Side-chain changes in a minibinder against a flavin reductase-like protein

A site that mixes arginines, nonpolar side chains and exposed loop backbone poses a chemical problem: a binder must cover the greasy parts while compensating polar groups for the water they lose. Here such a site, on a flavin reductase-like domain-containing protein from Planctomycetota, faced a 68-residue minibinder. All structures and binding outcomes below were predicted by computation, not measured.

Target sequence: MTPAQPTSKNDNVVPQVASAQPADGRAPIDGVAAVLGKIPSGLFVVTWLEQSQDRGMLASWVMQAGFQPPLIMIAIDRSRNLLTAIEQGSPFVVNVLGESQRGLLAKFGRSGSSGENPFTGLTIVRTPCGAAAIDGSVGWLECRCSGIPLGQDGEHAVVIATITAACAGSAEVPLVHLRRNGLRY

Starting binder: MRIIKFKSVDDLYDEIDNNPEFLDALFELVEENGDAEIEVESDDGEYVIRLRGDGGDSLFSYSIEKKD

Predicted structure:
């Protein structure tokens, strides 16, 4: 998935400094980070309604969690509004992104006070629950939380969800994410 | 190089939205460095792209802020 193109055309890219780690009590976690970076993940946009407004966020930690019933799991940072909406009973839609949709990472990765609506310019369809689904994706799954297992690791909640509607879409190759360095995304 | 040029900030947003190779370069910066900043010179001002490796469920976030 990641193109192996050298960037020697210009010097806009920050030099690589991955080997310059502080020598204090922060030992590198190369073993854990290296292996975590090799676990492939998908790339998704999760969409939902919040007070009748379309909302969306990027996600990569979505995995199938069962056949009967069909289940997914998604890890969500506890600070995300999506988790609050799920706890209040909101359904949500997992949109599986294809290679032609890489630009959605920019639209849904944009933060700050710009006021830009990331759905501007996108063709959406409505799932049975009324939430947006992104037309042209590989497919989408309308989901409802069936459980949030308790945990003490602090940063993420793992949501188990049933699938209440689905649509297969584009036949293109889904986006896959691998990290050269498992220290970051 | 940490300084790039664009005609306007709108052109920068368009480049990020529509140029997969540019977006991939930003991802590589975040993957290798975590948080990063790129200075931008444009005809309508000076800006900074702030890149953050988000600590959870998304790949990264970015904002573009005017310098002053």
């Amino acid at each position: 998935m990641t193109p192996a193109q050298p960037t020697s055309k210009n010097d806009n890219v920050v030099p690589q400094v991955a080997s310059a780690q502080p020598a204090d009590g922060r030992a590198p976690i190369d073993g854990v980070a290296a292996v975590l970076g090799k676990i492939p993940s998908g790339l998704f946009v999760v969409t939902w309604l919040e007070q009748s407004q379309d909302r969306g966020m990027l996600a990569s930690w979505v995995m199938q969690a069962g056949f009967q019933p069909p289940l997914i799991m998604i890890a969500i940072d506890r600070s995300r509004n999506l988790l609050t909406a799920i706890e209040q009973g909101s359904p949500f839609v997992v949109n599986v992104l294809g290679e032609s949709q890489r630009g959605l990472l920019a639209k849904f990765g944009r933060s700050g006070s710009s006021g830009e609506n990331p759905f501007t310019g996108l063709t959406i369809v409505r799932t049975p629950c009324g939430a947006a689904a992104i037309d042209g994706s590989v497919g989408w799954l309308e989901c409802r939380c069936s459980g949030i297992p308790l945990g003490q690791d602090g940063e993420h909640a793992v949501v188990i969800a049933t699938i209440t509607a689905a649509c297969a879409g584009s036949a293109e190759v889904p986006l896959v994410h691998l990290r050269r360095n498992g220290l970051r995304y | 190089m940490r300084i790039i040029k664009f005609k306007s900030v709108d052109d920068l947003y368009d480049e990020i939205d529509n140029n997969p190779e540019f977006l991939d370069a930003l991802f590589e910066l975040v993957e290798e460095n975590g948080d990063a900043e790129i200075e931008v010179e444009s005809d309508d001002g000076e800006y900074v792209i702030r890149l953050r490796g988000d600590g959870g469920d998304s790949l990264f976030s970015y904002s573009i802020e005017k310098k002053d």

Each mutant was made from and compared with the current lead, initially the starting binder. Mutations were always in the binder and were carried forward only where stated.

Mutant 1 combined F6->Y, away from the interface, with L59->P, at a loop leucine lying against target L43, L105 and H177. There was reason to expect stronger binding, and both mutations were carried forward. In a shifted pose, proline left target L105 but met L58, A59 and S60, while binder F27 reached target L43. The ring may have set the loop in a better-fitting shape, although its effect was not isolated.

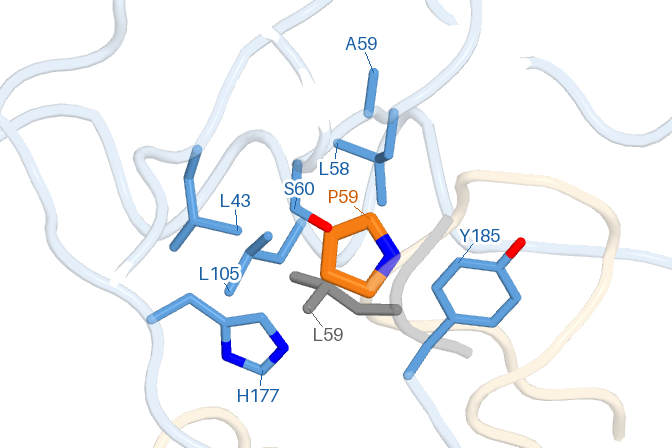
L59->P near target L43, L58, A59, S60 and H177, with the old side chain gray, the new one orange and target residues blue. Throughout, dashed lines are the polar contacts of just the one model drawn; only those that persist from model to model count as bonds in the text.

Mutant 2 carried the helical mutations I16->V and L23->Y. Isoleucine had grazed target A106, and leucine had rested on G103 and A106. With these changes, binding was expected to decrease sharply. No reliable complex emerged; tyrosine may have been too bulky for such a close approach to the target helix.

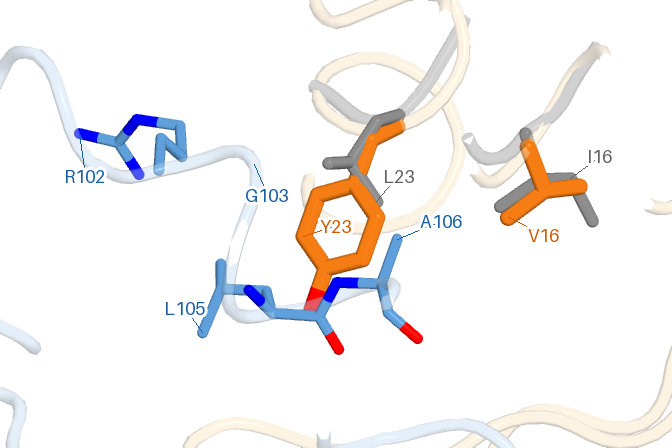
L23->Y and I16->V, overlaid on the earlier pose, near target G103 and A106.

Mutant 3 paired G56->Y with S63->Y, at loop and strand residues that skimmed target Y185 and S111, respectively. The pair was predicted to make the binder bind worse. Its placement was uncertain, but losing glycine could have restricted the loop's backbone.

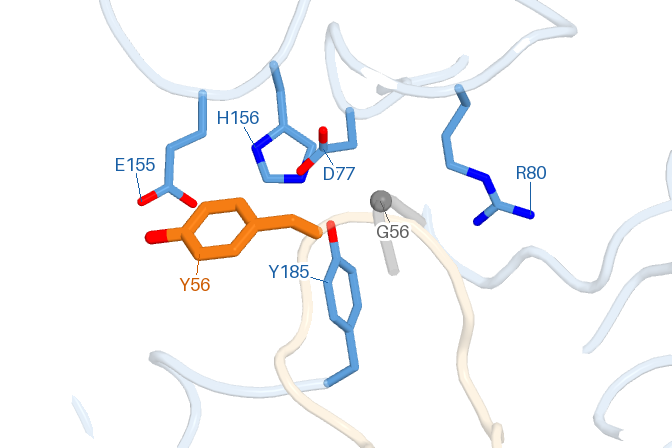
G56->Y, overlaid on the earlier pose, near target R80, H156 and Y185.

Mutant 4 introduced D57->N and S58->E. Both loop residues had lightly touched target R80 and Y185. In the current lead, the mutations produced a predicted loss in binding. No dependable pose resulted, and the faint original contacts did not explain the loss.

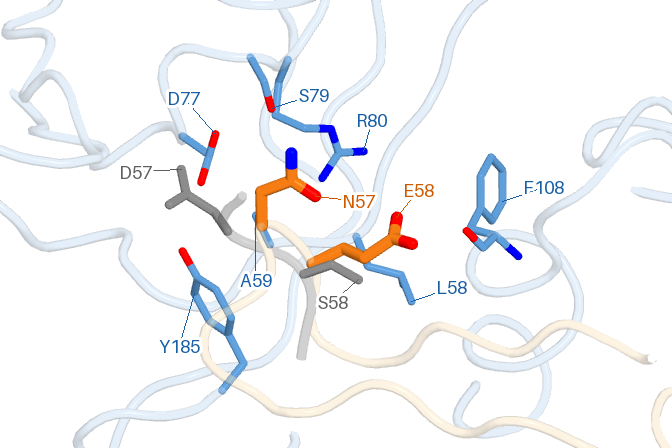
D57->N and S58->E, overlaid on the earlier pose, near target L58, D77, R80 and Y185.

Mutant 5 joined E32->Y, at a second-helix glutamate salt-bridged to target R180, with G55->Y, at a loop position without steady contact. Modelled recognition of the target was poorer. The pose moved, and the tyrosines only brushed the target, the first at R180 and the second at R80 and Y185. Binder D35 also lost its salt bridge to target R184, so charge pairs were apparently traded for little packing.

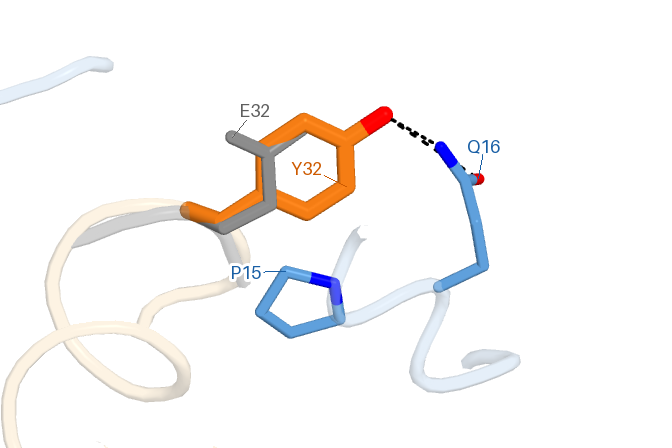
E32->Y near target P15 and Q16, with the old binder overlaid on the new pose.

Mutant 6 contained D57->M and Y62->T. The aspartate had grazed target D77, R80 and Y185. The tyrosine, on the fourth strand, had covered target A106, G109 and R110, hydrogen-bonded to R110, and paired its backbone with G109 and S111. With both applied, binding was expected to weaken greatly. The complex was unresolved; threonine was probably too small to cover that surface.

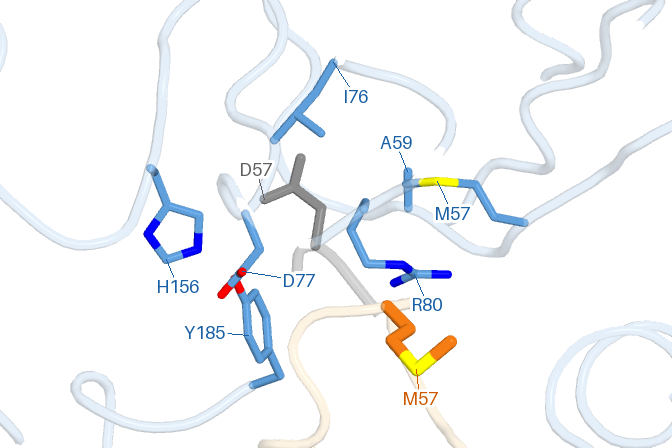
D57->M, overlaid on the earlier pose, near target D77, R80 and Y185.

Mutant 7 combined D17->A, at a first-helix salt bridge to target R110, with I49->V, at a strand position off the interface. There was reason to expect weaker binding. The model could not place the binder reliably, perhaps because alanine offered the arginine no countercharge.

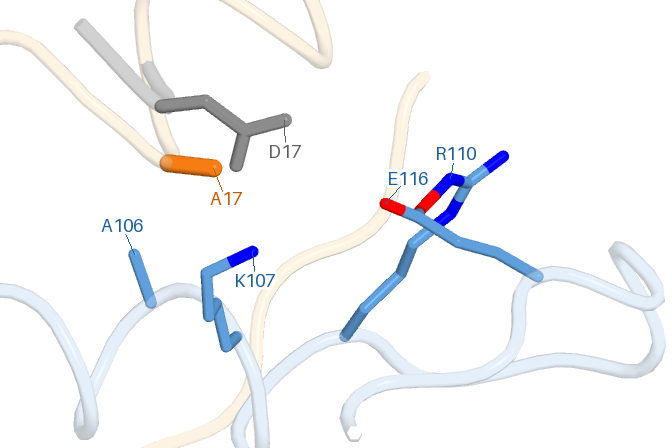
D17->A near target K107 and R110.

Mutant 8 carried L23->A and Y62->K, at residues that both contacted target A106, with the tyrosine also against R110. Binding was expected to fall far below the current lead's. No trustworthy pose emerged. Alanine plausibly left a gap, while lysine would bring positive charge beside an arginine.

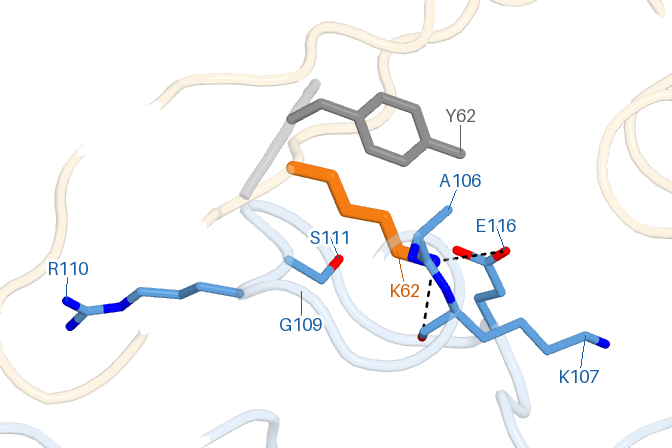
Y62->K near target A106, G109 and R110.

Mutant 9 paired D17->N, at the partner of target R110, with F60->L, at a loop ring resting on target L105. These were predicted to make the binder bind far worse. The geometry was undetermined; lost charge, lost aromatic surface or both could have been responsible.

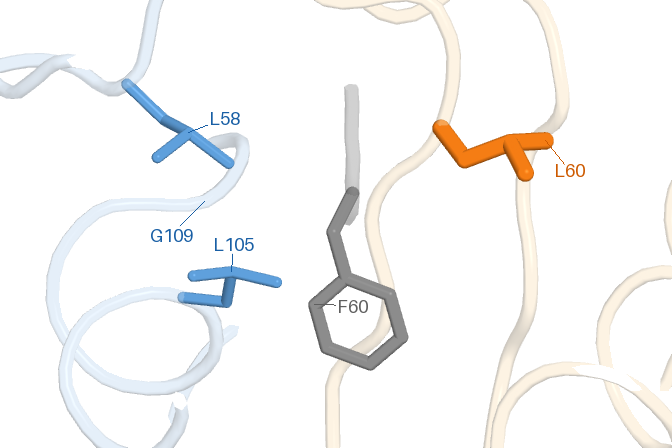
F60->L near target L58, L105 and G109.

Mutant 10 introduced Y13->E and P59->I. The first-helix tyrosine had leaned on target R110, and proline had sat among target L43, L58, A59, S60 and H177. Placed in the current lead, they produced a large computed loss in binding. No pose was dependable, but isoleucine may have failed to hold the loop's shape, and glutamate lacked a ring to lay against arginine.

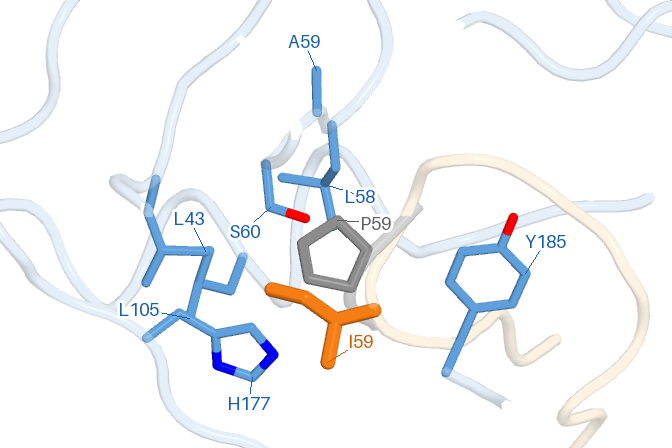
P59->I near target L43, L58, A59, S60 and H177.

Mutant 11 joined S61->E, at a strand serine skimming target G109 and S111, with Y62->F, at the tyrosine hydrogen-bonded to target R110. Predicted recognition was much poorer, with no settled arrangement. Because phenylalanine kept the ring, the missing hydroxyl may have mattered, though the added glutamate was also a candidate.

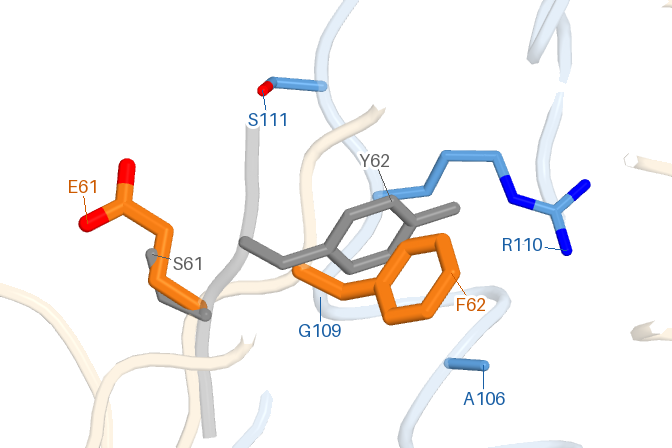
Y62->F and S61->E near target A106, G109, R110 and S111.

Mutant 12 contained D54->A and D57->G. The first aspartate had no steady partner, and the second only brushed target D77, R80 and Y185. With these applied, binding was expected to weaken. The pose was uncertain; a looser, less acidic loop may have suited target R80 poorly.

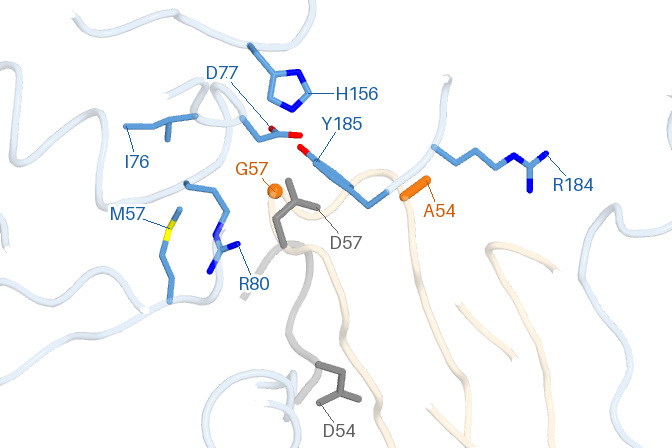
D57->G and D54->A near target D77, R80 and Y185.

Mutant 13 combined N33->L, at a second-helix residue grazing target R184, with D57->Q, at the same lightly engaged aspartate. There was reason to expect neither stronger nor weaker binding, and the current lead stayed. In a shifted pose, leucine met target P22, glutamine's backbone hydrogen-bonded to target R80, and binder D35 and E37 paired with the backbone of target A23 and Q21. Losing the salt bridge from binder E32 to target R180 may have offset these gains.

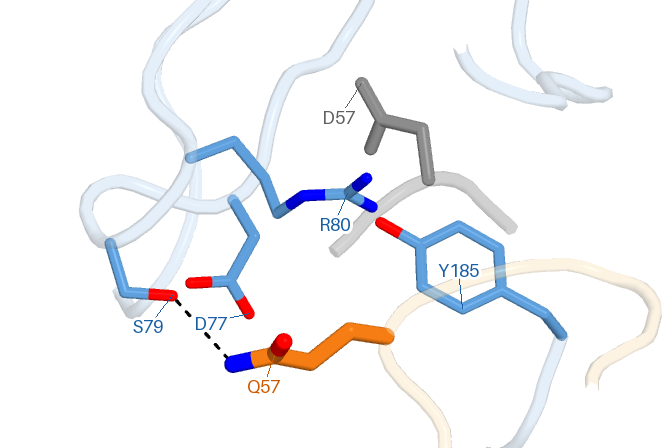
D57->Q near target D77, R80 and Y185, with the old binder overlaid on the new pose.

Mutant 14 carried F27->K and Y62->L. The second-helix phenylalanine had nestled against target L43, L105 and H177, and the tyrosine against A106, G109 and R110. Binding was expected to decrease steeply. No credible complex formed, possibly because lysine brought charge to a largely nonpolar patch and leucine lacked both ring and hydroxyl.

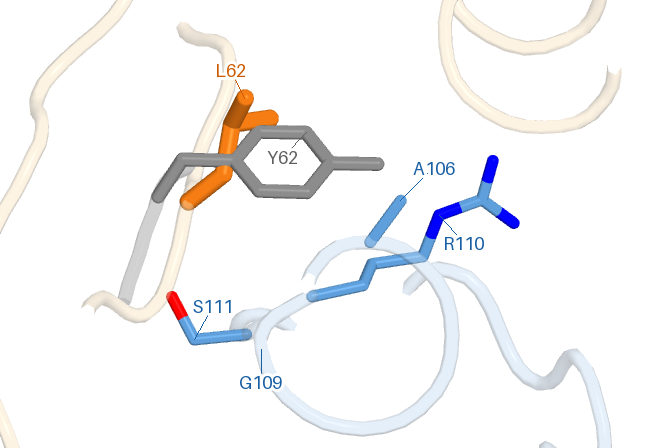
Y62->L, overlaid on the earlier pose, near target A106, G109 and R110.

Mutant 15 paired F60->W with Y62->W, at the rings contacting target L105 and target A106, G109 and R110, respectively. These were predicted to make the binder bind far better, and both were carried forward. Each tryptophan kept that packing and hydrogen-bonded to target backbone, binder W60 at L105 and binder W62 at A106, although the hydrogen bond to target R110 disappeared. As the pose shifted, binder D35 left target R184, while the backbone of binder G55 and G56 gained bonds to target H156, S60 and W61. Indole's broad face and NH donor probably suited the available carbonyls, but neither mutation was tested alone.

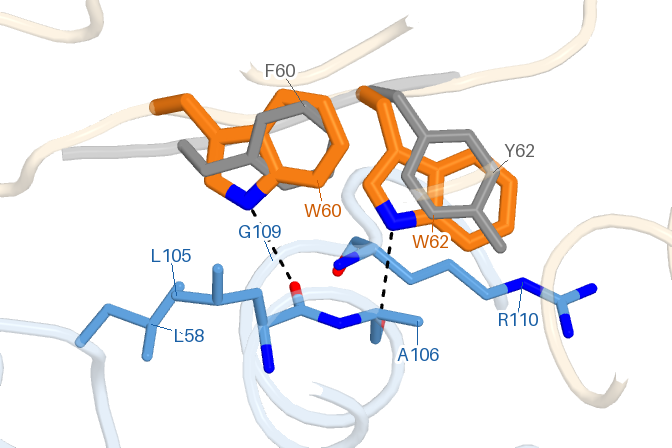
Y62->W and F60->W near target L105, A106, G109 and R110, with the old binder overlaid on the new pose.

Mutant 16 introduced Y13->E, at the ring against target R110, and D54->G, at an aspartate that now held target R80 by a salt bridge and a backbone hydrogen bond. In the current lead, they produced a large predicted loss in binding. Glutamate formed a salt bridge with target R110, but glycine released R80, and neighbouring loop contacts with target H156, W61 and L58 were lost. The loop had probably lost an anchor, although removing the tyrosine may also have contributed.

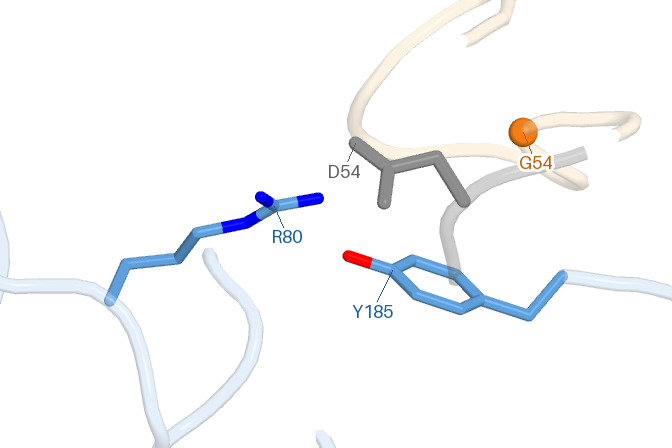
D54->G near target R80 and Y185.

Mutant 17 joined I4->T and D11->L, in the first strand and first helix, neither in steady target contact. Computed recognition was far poorer, and the binder's position was unclear. Interface contacts offered no explanation; the binder's own fold may have suffered.

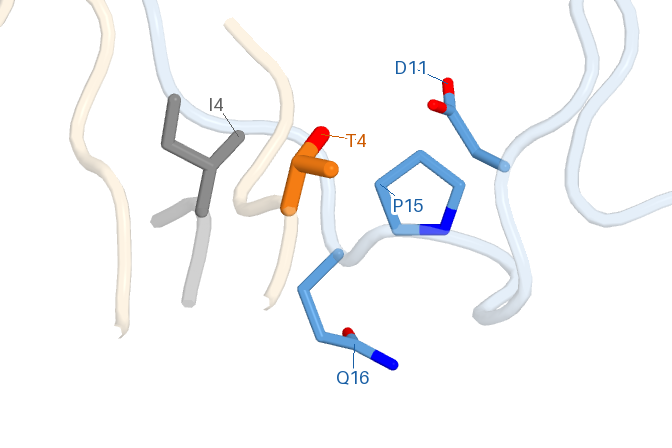
I4->T near target D11, P15 and Q16.

Mutant 18 contained F27->I, at the ring spanning target L43, L105 and H177, and S63->D, at a serine grazing target S111. With these applied, binding was expected to weaken. The pose moved and aspartate settled against target S111, but isoleucine reached only L105, and binder E31 lost its hold on target H177 and R180. The shorter side chain seemingly could not span the patch.

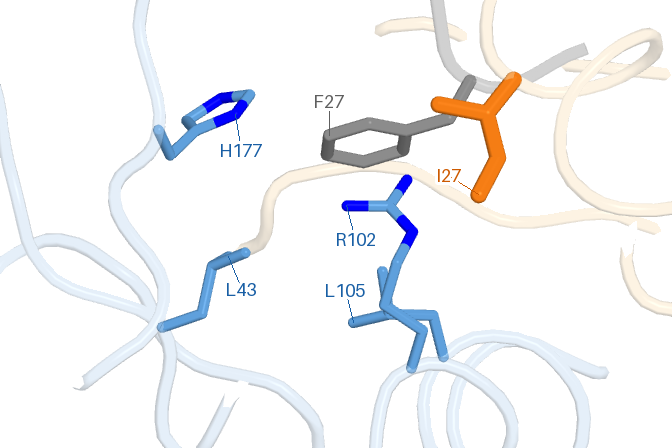
F27->I near target L43, L105 and H177.

The best design overall was mutant 15, carrying F6->Y, L59->P, F60->W and Y62->W, and it was predicted to bind far better than the starting binder.

Final binder: MRIIKYKSVDDLYDEIDNNPEFLDALFELVEENGDAEIEVESDDGEYVIRLRGDGGDSPWSWSIEKKD

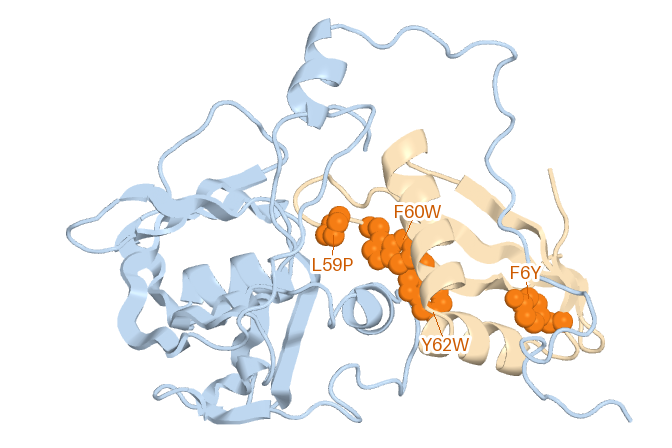
The final complex, with the target pale blue, the binder pale orange and side chains differing from the start as orange spheres.

Because mutations came in pairs, preferences at single positions remained inferences. The predictions favored tryptophans at binder positions 60 and 62, combining packing with hydrogen bonds to target backbone, and proline at 59. They also favored phenylalanine at 27 across target L43, L105 and H177, leucine at 23 against target A106, and tyrosine at 13 against target R110. Around this core, they favored acidic side chains at binder positions 17, 32 and 54, seen pairing with target R110, R180 and R80 along the way, and glycines at 55 and 56. They argued against smaller or positively charged replacements for the interface aromatics, added bulk at 23, 55 or 56, and the assumption that residues outside the interface could be changed freely.